Interviewer: How does an antibody grip a surface where arginines and an aspartate crowd together on helices, with greasy side chains on the loops nearby?

Designer: It has to accommodate both charges while covering the nonpolar patches. That is the problem posed by this DUF4157 domain-containing protein from Sorangium cellulosum. Every structure and outcome here is computed by prediction, and none is measured in a lab.

Interviewer: The target sequence is: MPGRPLFPAEFELATRVFMATLPYPKIFITPLTGLQSRPFTSTVPPLVAGCVPLAYTINVGLNGFIHGMDTVQPATLVHELTHVWQGAHRLISSQYMWESIAHQAMGWIRGTDHYRYVPGQSWSSYNVEQQASIVEDWFARGERTDDPLYRYIRDDIRSLLWFF

The starting antibody Fv is: VH: QVQLVQSGAEVKKPGASVKVSCKASGYTLTNFYLHWVRQAPGQGLEWMGETVLFPNYQTYNEKFKGKATMTRDTSTSTAYMELSSLRSEDTAVYYCTIERPGSKMLSYWGQGTLVTVSS VL: DIVMTQTPLSLSVTPGQPASISCRSSQSLQYSDGTNDLEWYLQKPGQSPKLLIYKASNRFSGVPDRFSGSGSGTGFTLKISRVEAEDVGVYYCFQDLYTPYTFGGGTKLEIK

Numbering runs sequentially along each chain. Binder residues carry HC for heavy chain or LC for light chain, and unlabelled residues are the target's. What does the first round's HC p.Tyr57Phe do?

Designer: HC Tyr57, in CDR-H2, rests against Thr145. Predicted binding is stronger with phenylalanine, so this becomes the running best. The ring now lies against Arg158, and losing the hydroxyl may free it to settle differently. Elsewhere, the HC Gly102 backbone gains a hydrogen bond to Asp155, while LC Tyr31 loses one to Arg151.

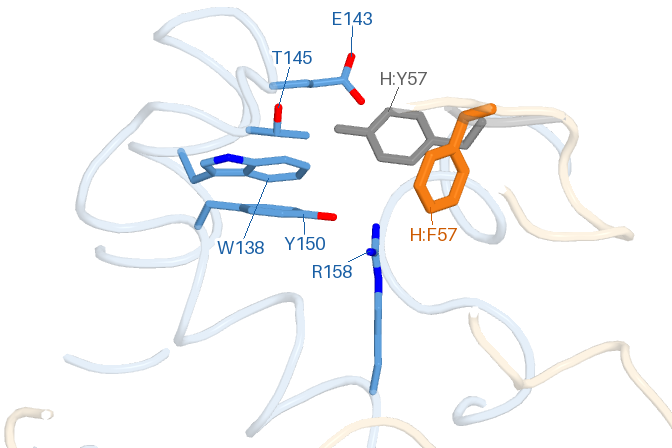
HC p.Tyr57Phe near Thr145 and Arg158, with the old side chain gray, the new one orange and target residues blue. Only one of the repeated predictions is pictured each time, with dashes for its possible hydrogen bonds; the text goes by what most predictions agree on, which may be fewer bonds.

Interviewer: What about HC p.Phe54Trp, p.Phe57Glu, p.Pro101His and p.Lys104Gln together?

Designer: HC Phe54 contacts Phe11 and Thr15, HC Phe57 and HC Pro101 meet Arg158, and HC Lys104 forms a salt bridge with Asp155. The set is predicted to destabilize the complex severely, leaving no reliable pose. Lost packing or the lost charge pair could be responsible.

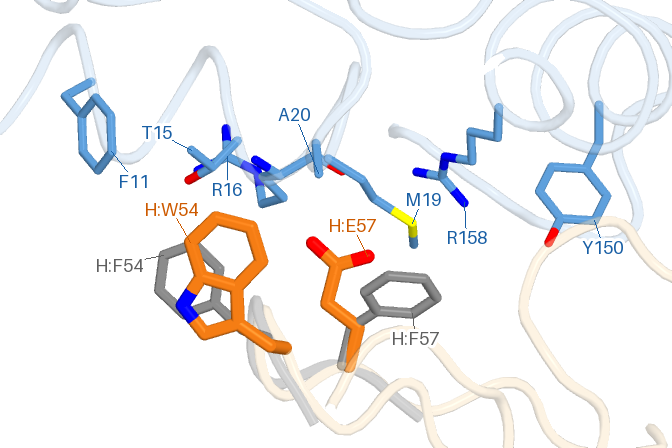
HC p.Phe54Trp and p.Phe57Glu near Phe11, Thr15 and Arg158.

Interviewer: And HC p.Glu99Asp, p.Pro101Gly, p.Gly102Pro and p.Lys104Gly, all in CDR-H3?

Designer: HC Glu99 pairs with Arg154, HC Pro101 leans on Arg158, and both HC Lys104 and the HC Gly102 backbone engage Asp155. Predicted binding is far weaker, and the binder's placement becomes uncertain. Shuffling glycine and proline probably reshapes the loop, though the charged residues change too.

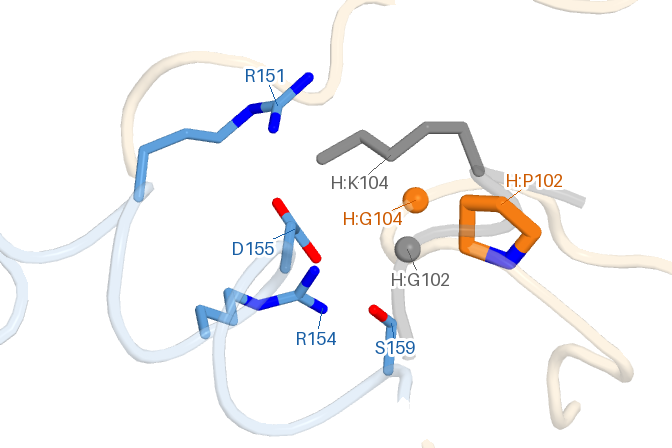
HC p.Gly102Pro and p.Lys104Gly near Arg154 and Asp155, overlaid on the earlier pose.

Interviewer: What does HC p.Lys104Tyr do alone?

Designer: The lysine pairs with Asp155 but also sits near the like charges of Arg151 and Arg154. Replacing it is predicted to destabilize the complex greatly, and no dependable pose emerges. The salt bridge seems to outweigh the repulsion, although tyrosine's bulk may also matter.

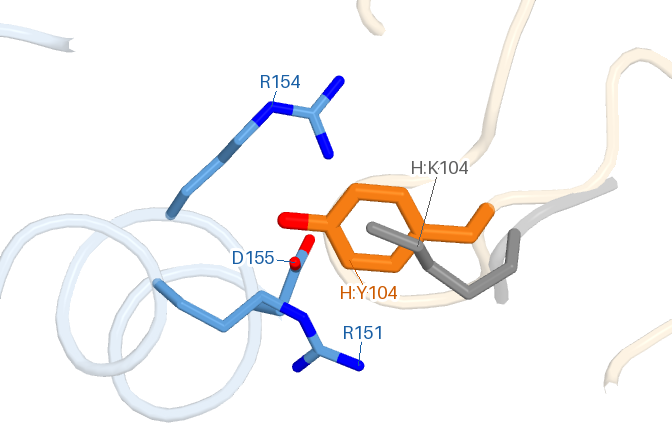
HC p.Lys104Tyr near Arg151, Arg154 and Asp155, overlaid on the earlier pose.

Interviewer: The next round combines HC p.Thr30Leu and p.Phe54Leu with LC p.Tyr31Phe and p.Asp37Tyr. What happens?

Designer: HC Thr30 grazes Met19 and Ala20, and HC Phe54 covers Phe11 and Thr15. In CDR-L1, LC Tyr31 lies against Arg151 and Tyr152 and hydrogen-bonds to Asp156, while LC Asp37 forms a salt bridge with Arg151.

Together the mutations are predicted to stabilize the complex, and all join the running best. LC Phe31 spreads across Gly120, Gln121, Arg151 and Tyr152, LC Tyr37 hydrogen-bonds to Arg151, and LC Ser32 bonds to the backbone of Gly120 and Ser122. The leucines only brush Met19, and HC Tyr33 loses its hydrogen bond to Arg158. A snugger light chain may explain the gain, but no single mutation can claim it.

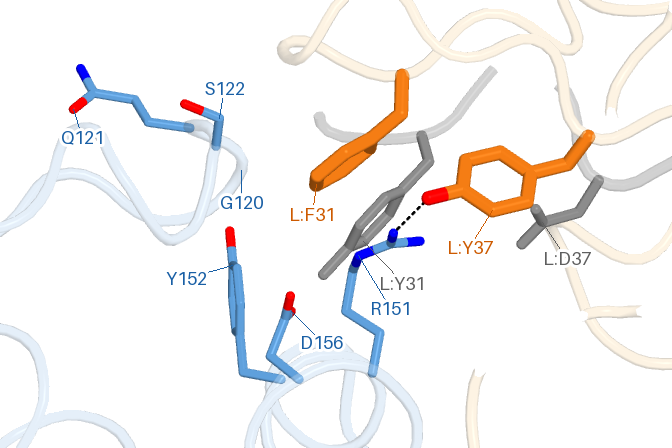
LC p.Tyr31Phe and p.Asp37Tyr near Gly120, Gln121, Arg151 and Tyr152.

Interviewer: How about HC p.Glu50Tyr, p.Phe57Ser and p.Glu99Tyr with LC p.Leu97Asp?

Designer: Both glutamates form salt bridges with Arg154, HC Phe57 now contacts Arg16 and Thr145, and LC Leu97 skims Arg151. Predicted binding is much weaker, without a trustworthy pose. Stripping Arg154 of its acidic partners is a plausible cause, as is losing the ring.

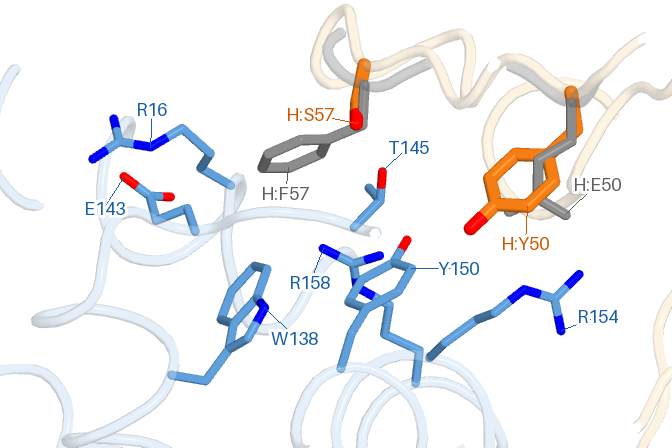
HC p.Phe57Ser and p.Glu50Tyr near Arg16, Thr145 and Arg154, overlaid on the earlier pose.

Interviewer: What does HC p.Lys104Tyr do in the present running best?

Designer: The lysine still pairs with Asp155, close to Arg154. Again predicted binding is far weaker and the pose is unresolved. The same result in both backgrounds supports a need for the charge pair.

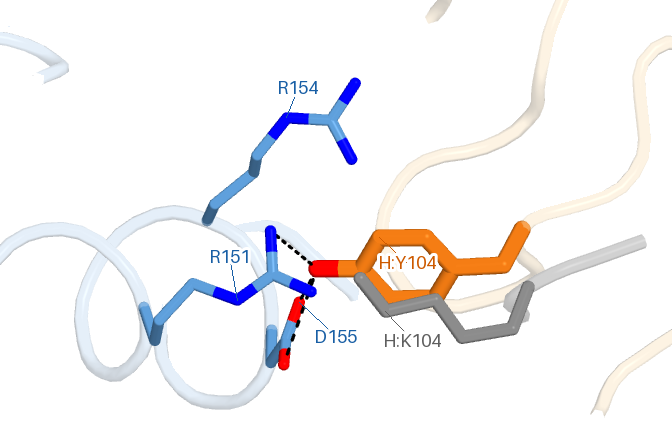
HC p.Lys104Tyr near Arg151, Arg154 and Asp155.

Interviewer: And LC p.Leu97Phe, in CDR-L3?

Designer: The leucine makes only glancing contact with Arg151. Predicted binding is about the same, so the running best stands. Phenylalanine gets no better purchase on that arginine, which suggests the extra bulk adds little useful surface.

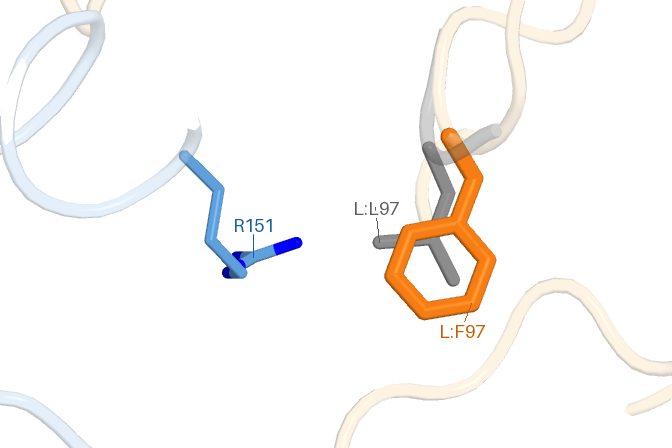
LC p.Leu97Phe near Arg151.

Interviewer: What follows from HC p.Thr28Asn?

Designer: This CDR-H1 threonine has no lasting contact with the target. The swap leaves predicted binding essentially unchanged and is not kept. Asparagine finds no partner either, presumably because it is out of reach.

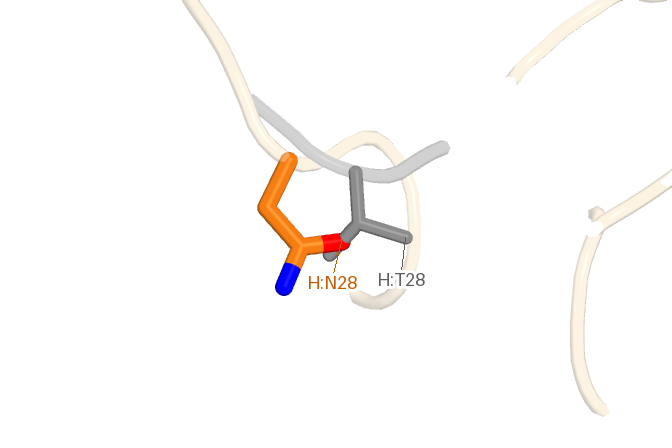
HC p.Thr28Asn, with no target residue close enough to draw.

Interviewer: How does LC p.Tyr101Asp fare?

Designer: In the running best, that tyrosine just brushes Arg154. The mutation is predicted neither to stabilize nor to destabilize the complex appreciably, and tyrosine stays. Aspartate makes no consistent contact, so it is probably too short to reach the arginine.

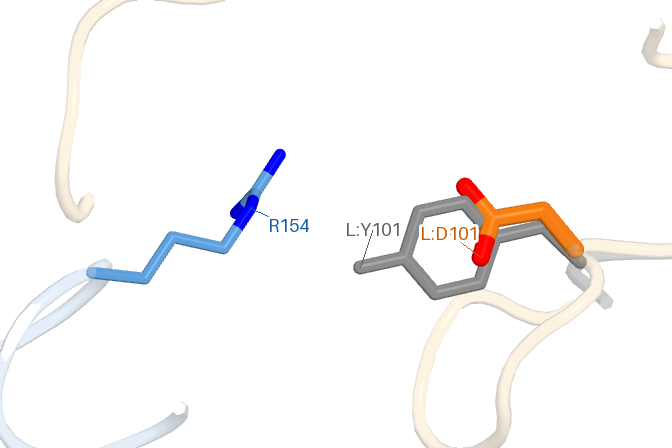
LC p.Tyr101Asp near Arg154.

Interviewer: What of HC p.Leu30Arg, p.Tyr33Phe and p.Pro101Thr with LC p.Tyr101Phe?

Designer: HC Tyr33 lies against Arg154 and hydrogen-bonds to its backbone, and HC Pro101 rests on Arg158. HC Leu30 grazes Met19, and LC Tyr101 grazes Arg154. Predicted binding comes out far weaker, with no convincing placement. The missing HC Tyr33 hydroxyl and a looser CDR-H3 are suspects, but neither is isolated.

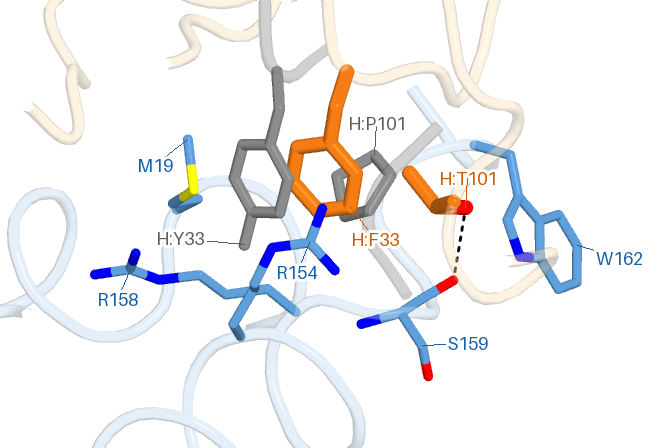
HC p.Tyr33Phe and p.Pro101Thr near Arg154 and Arg158.

Interviewer: What does HC p.Gly102Asn change?

Designer: The glycine sits lightly against Arg154, Asp155 and Ser159. Asparagine is predicted to destabilize the complex sharply, and no clear pose survives. There may be no room for a side chain, or the loop may need backbone angles that favor glycine.

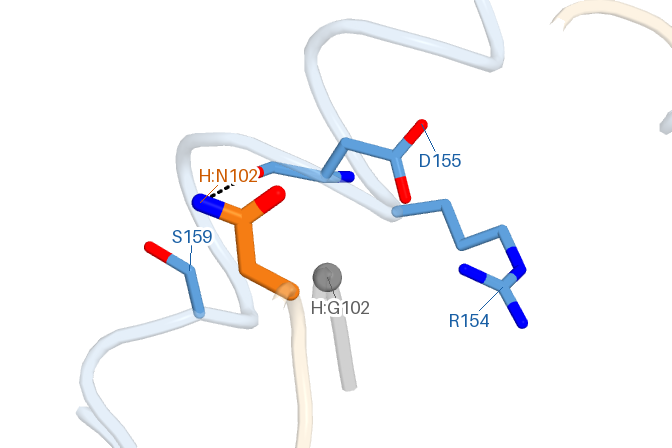
HC p.Gly102Asn near Arg154, Asp155 and Ser159.

Interviewer: And HC p.Pro101Asn and p.Gly102Ser with LC p.Phe31Tyr and p.Asn36Asp?

Designer: The HC proline meets Arg158 and the HC glycine lies by Asp155. LC Phe31 spans Gly120, Gln121, Arg151 and Tyr152, while LC Asn36 has no regular partner. Much weaker binding is predicted, with the pose in doubt. Earlier designs dock with LC Tyr31, so the CDR-H3 mutations are the likelier cause.

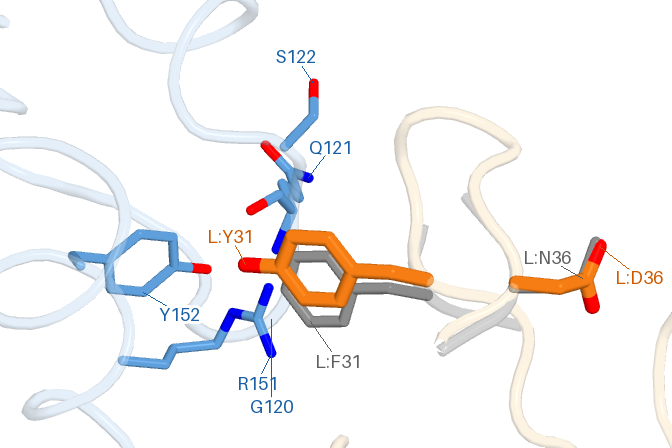
LC p.Phe31Tyr and p.Asn36Asp near Gln121, Arg151 and Tyr152, overlaid on the earlier pose.

Interviewer: What about HC p.Val52Thr?

Designer: This CDR-H2 valine sits against Met19. With threonine, predicted binding is stronger, making it the running best. The similarly shaped side chain keeps the Met19 contact, and HC Tyr33 regains its hydrogen bond to Arg158. The benefit may be indirect, since the new hydroxyl shows no bond to the target.

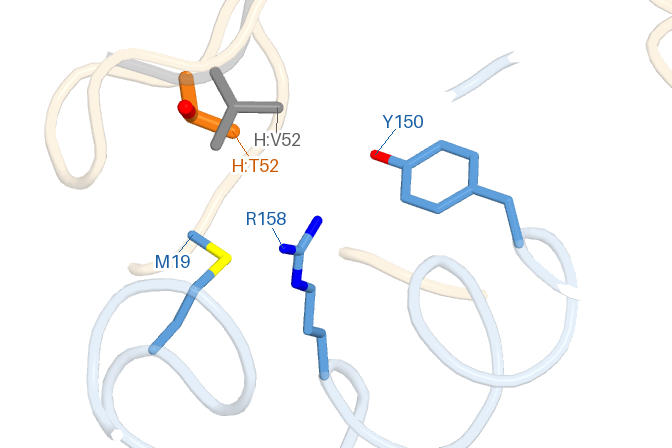
HC p.Val52Thr near Met19, Tyr150 and Arg158.

Interviewer: And HC p.Asn31Trp with LC p.Tyr37Asp, p.Leu97Phe and p.Tyr101Phe?

Designer: HC Asn31 contacts Met19 and Leu161 and hydrogen-bonds to the Arg158 backbone. LC Tyr37 bonds to Arg151, while LC Leu97 and LC Tyr101 skim Arg151 and Arg154, respectively. The combination is predicted to destabilize the complex and is dropped.

HC Trp31 lies on Met19 and Ala20, giving up Leu161 and the backbone bond. LC Asp37 pairs with Arg151 but sits near the like-charged Asp155. LC Phe101 rests on Arg154, and LC Phe97 still only grazes Arg151. Elsewhere, HC Phe57 loses Trp138 and HC Thr59 loses its bond to Thr145. These losses may outweigh the new contacts.

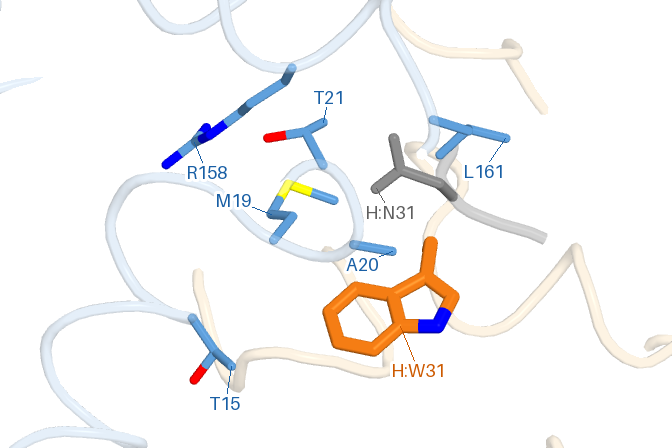
HC p.Asn31Trp near Met19, Ala20, Arg158 and Leu161.

Interviewer: Which design is best overall?

Designer: The one carrying HC p.Thr30Leu, p.Val52Thr, p.Phe54Leu and p.Tyr57Phe with LC p.Tyr31Phe and p.Asp37Tyr. Its predicted binding is far stronger than the starting design's, though confidence in the interface is moderate.

Its sequence is: VH: QVQLVQSGAEVKKPGASVKVSCKASGYTLLNFYLHWVRQAPGQGLEWMGETTLLPNFQTYNEKFKGKATMTRDTSTSTAYMELSSLRSEDTAVYYCTIERPGSKMLSYWGQGTLVTVSS VL: DIVMTQTPLSLSVTPGQPASISCRSSQSLQFSDGTNYLEWYLQKPGQSPKLLIYKASNRFSGVPDRFSGSGSGTGFTLKISRVEAEDVGVYYCFQDLYTPYTFGGGTKLEIK

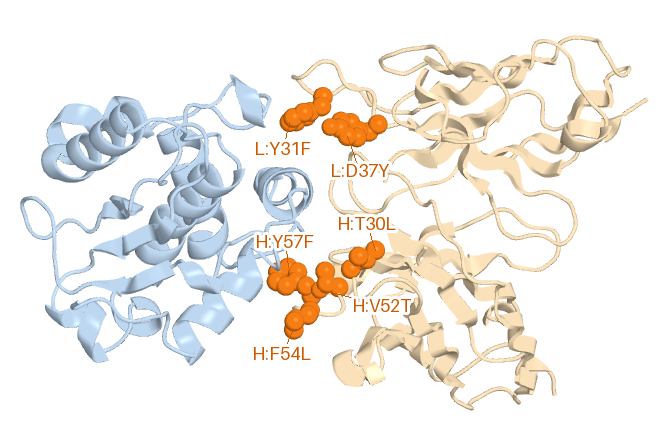
The final complex, with the target pale blue, the binder pale orange and side chains that differ from the start as orange spheres.

Interviewer: So what does this target want from a binder?

Designer: The predictions favor matched charges at the center: acidic HC Glu50 and HC Glu99 for Arg154, and basic HC Lys104 for Asp155. They also favor glycine at HC 102, beside HC Pro101 on Arg158.

Around that core, they favor small, polar HC Thr52 against Met19, and HC Phe57 lying across Arg16, Trp138, Glu143, Thr145 and Tyr150. With less certainty, they favor hydrogen bonders at HC Asn31, HC Tyr33 and LC Tyr37, and a nonpolar ring at LC 31.

The modelled results argue against replacing HC Lys104 or HC Gly102, and every multiple mutation that touches CDR-H3 fares badly. The single swaps at HC 28, LC 97 and LC 101, where contact is slight or absent, offer no predicted gain.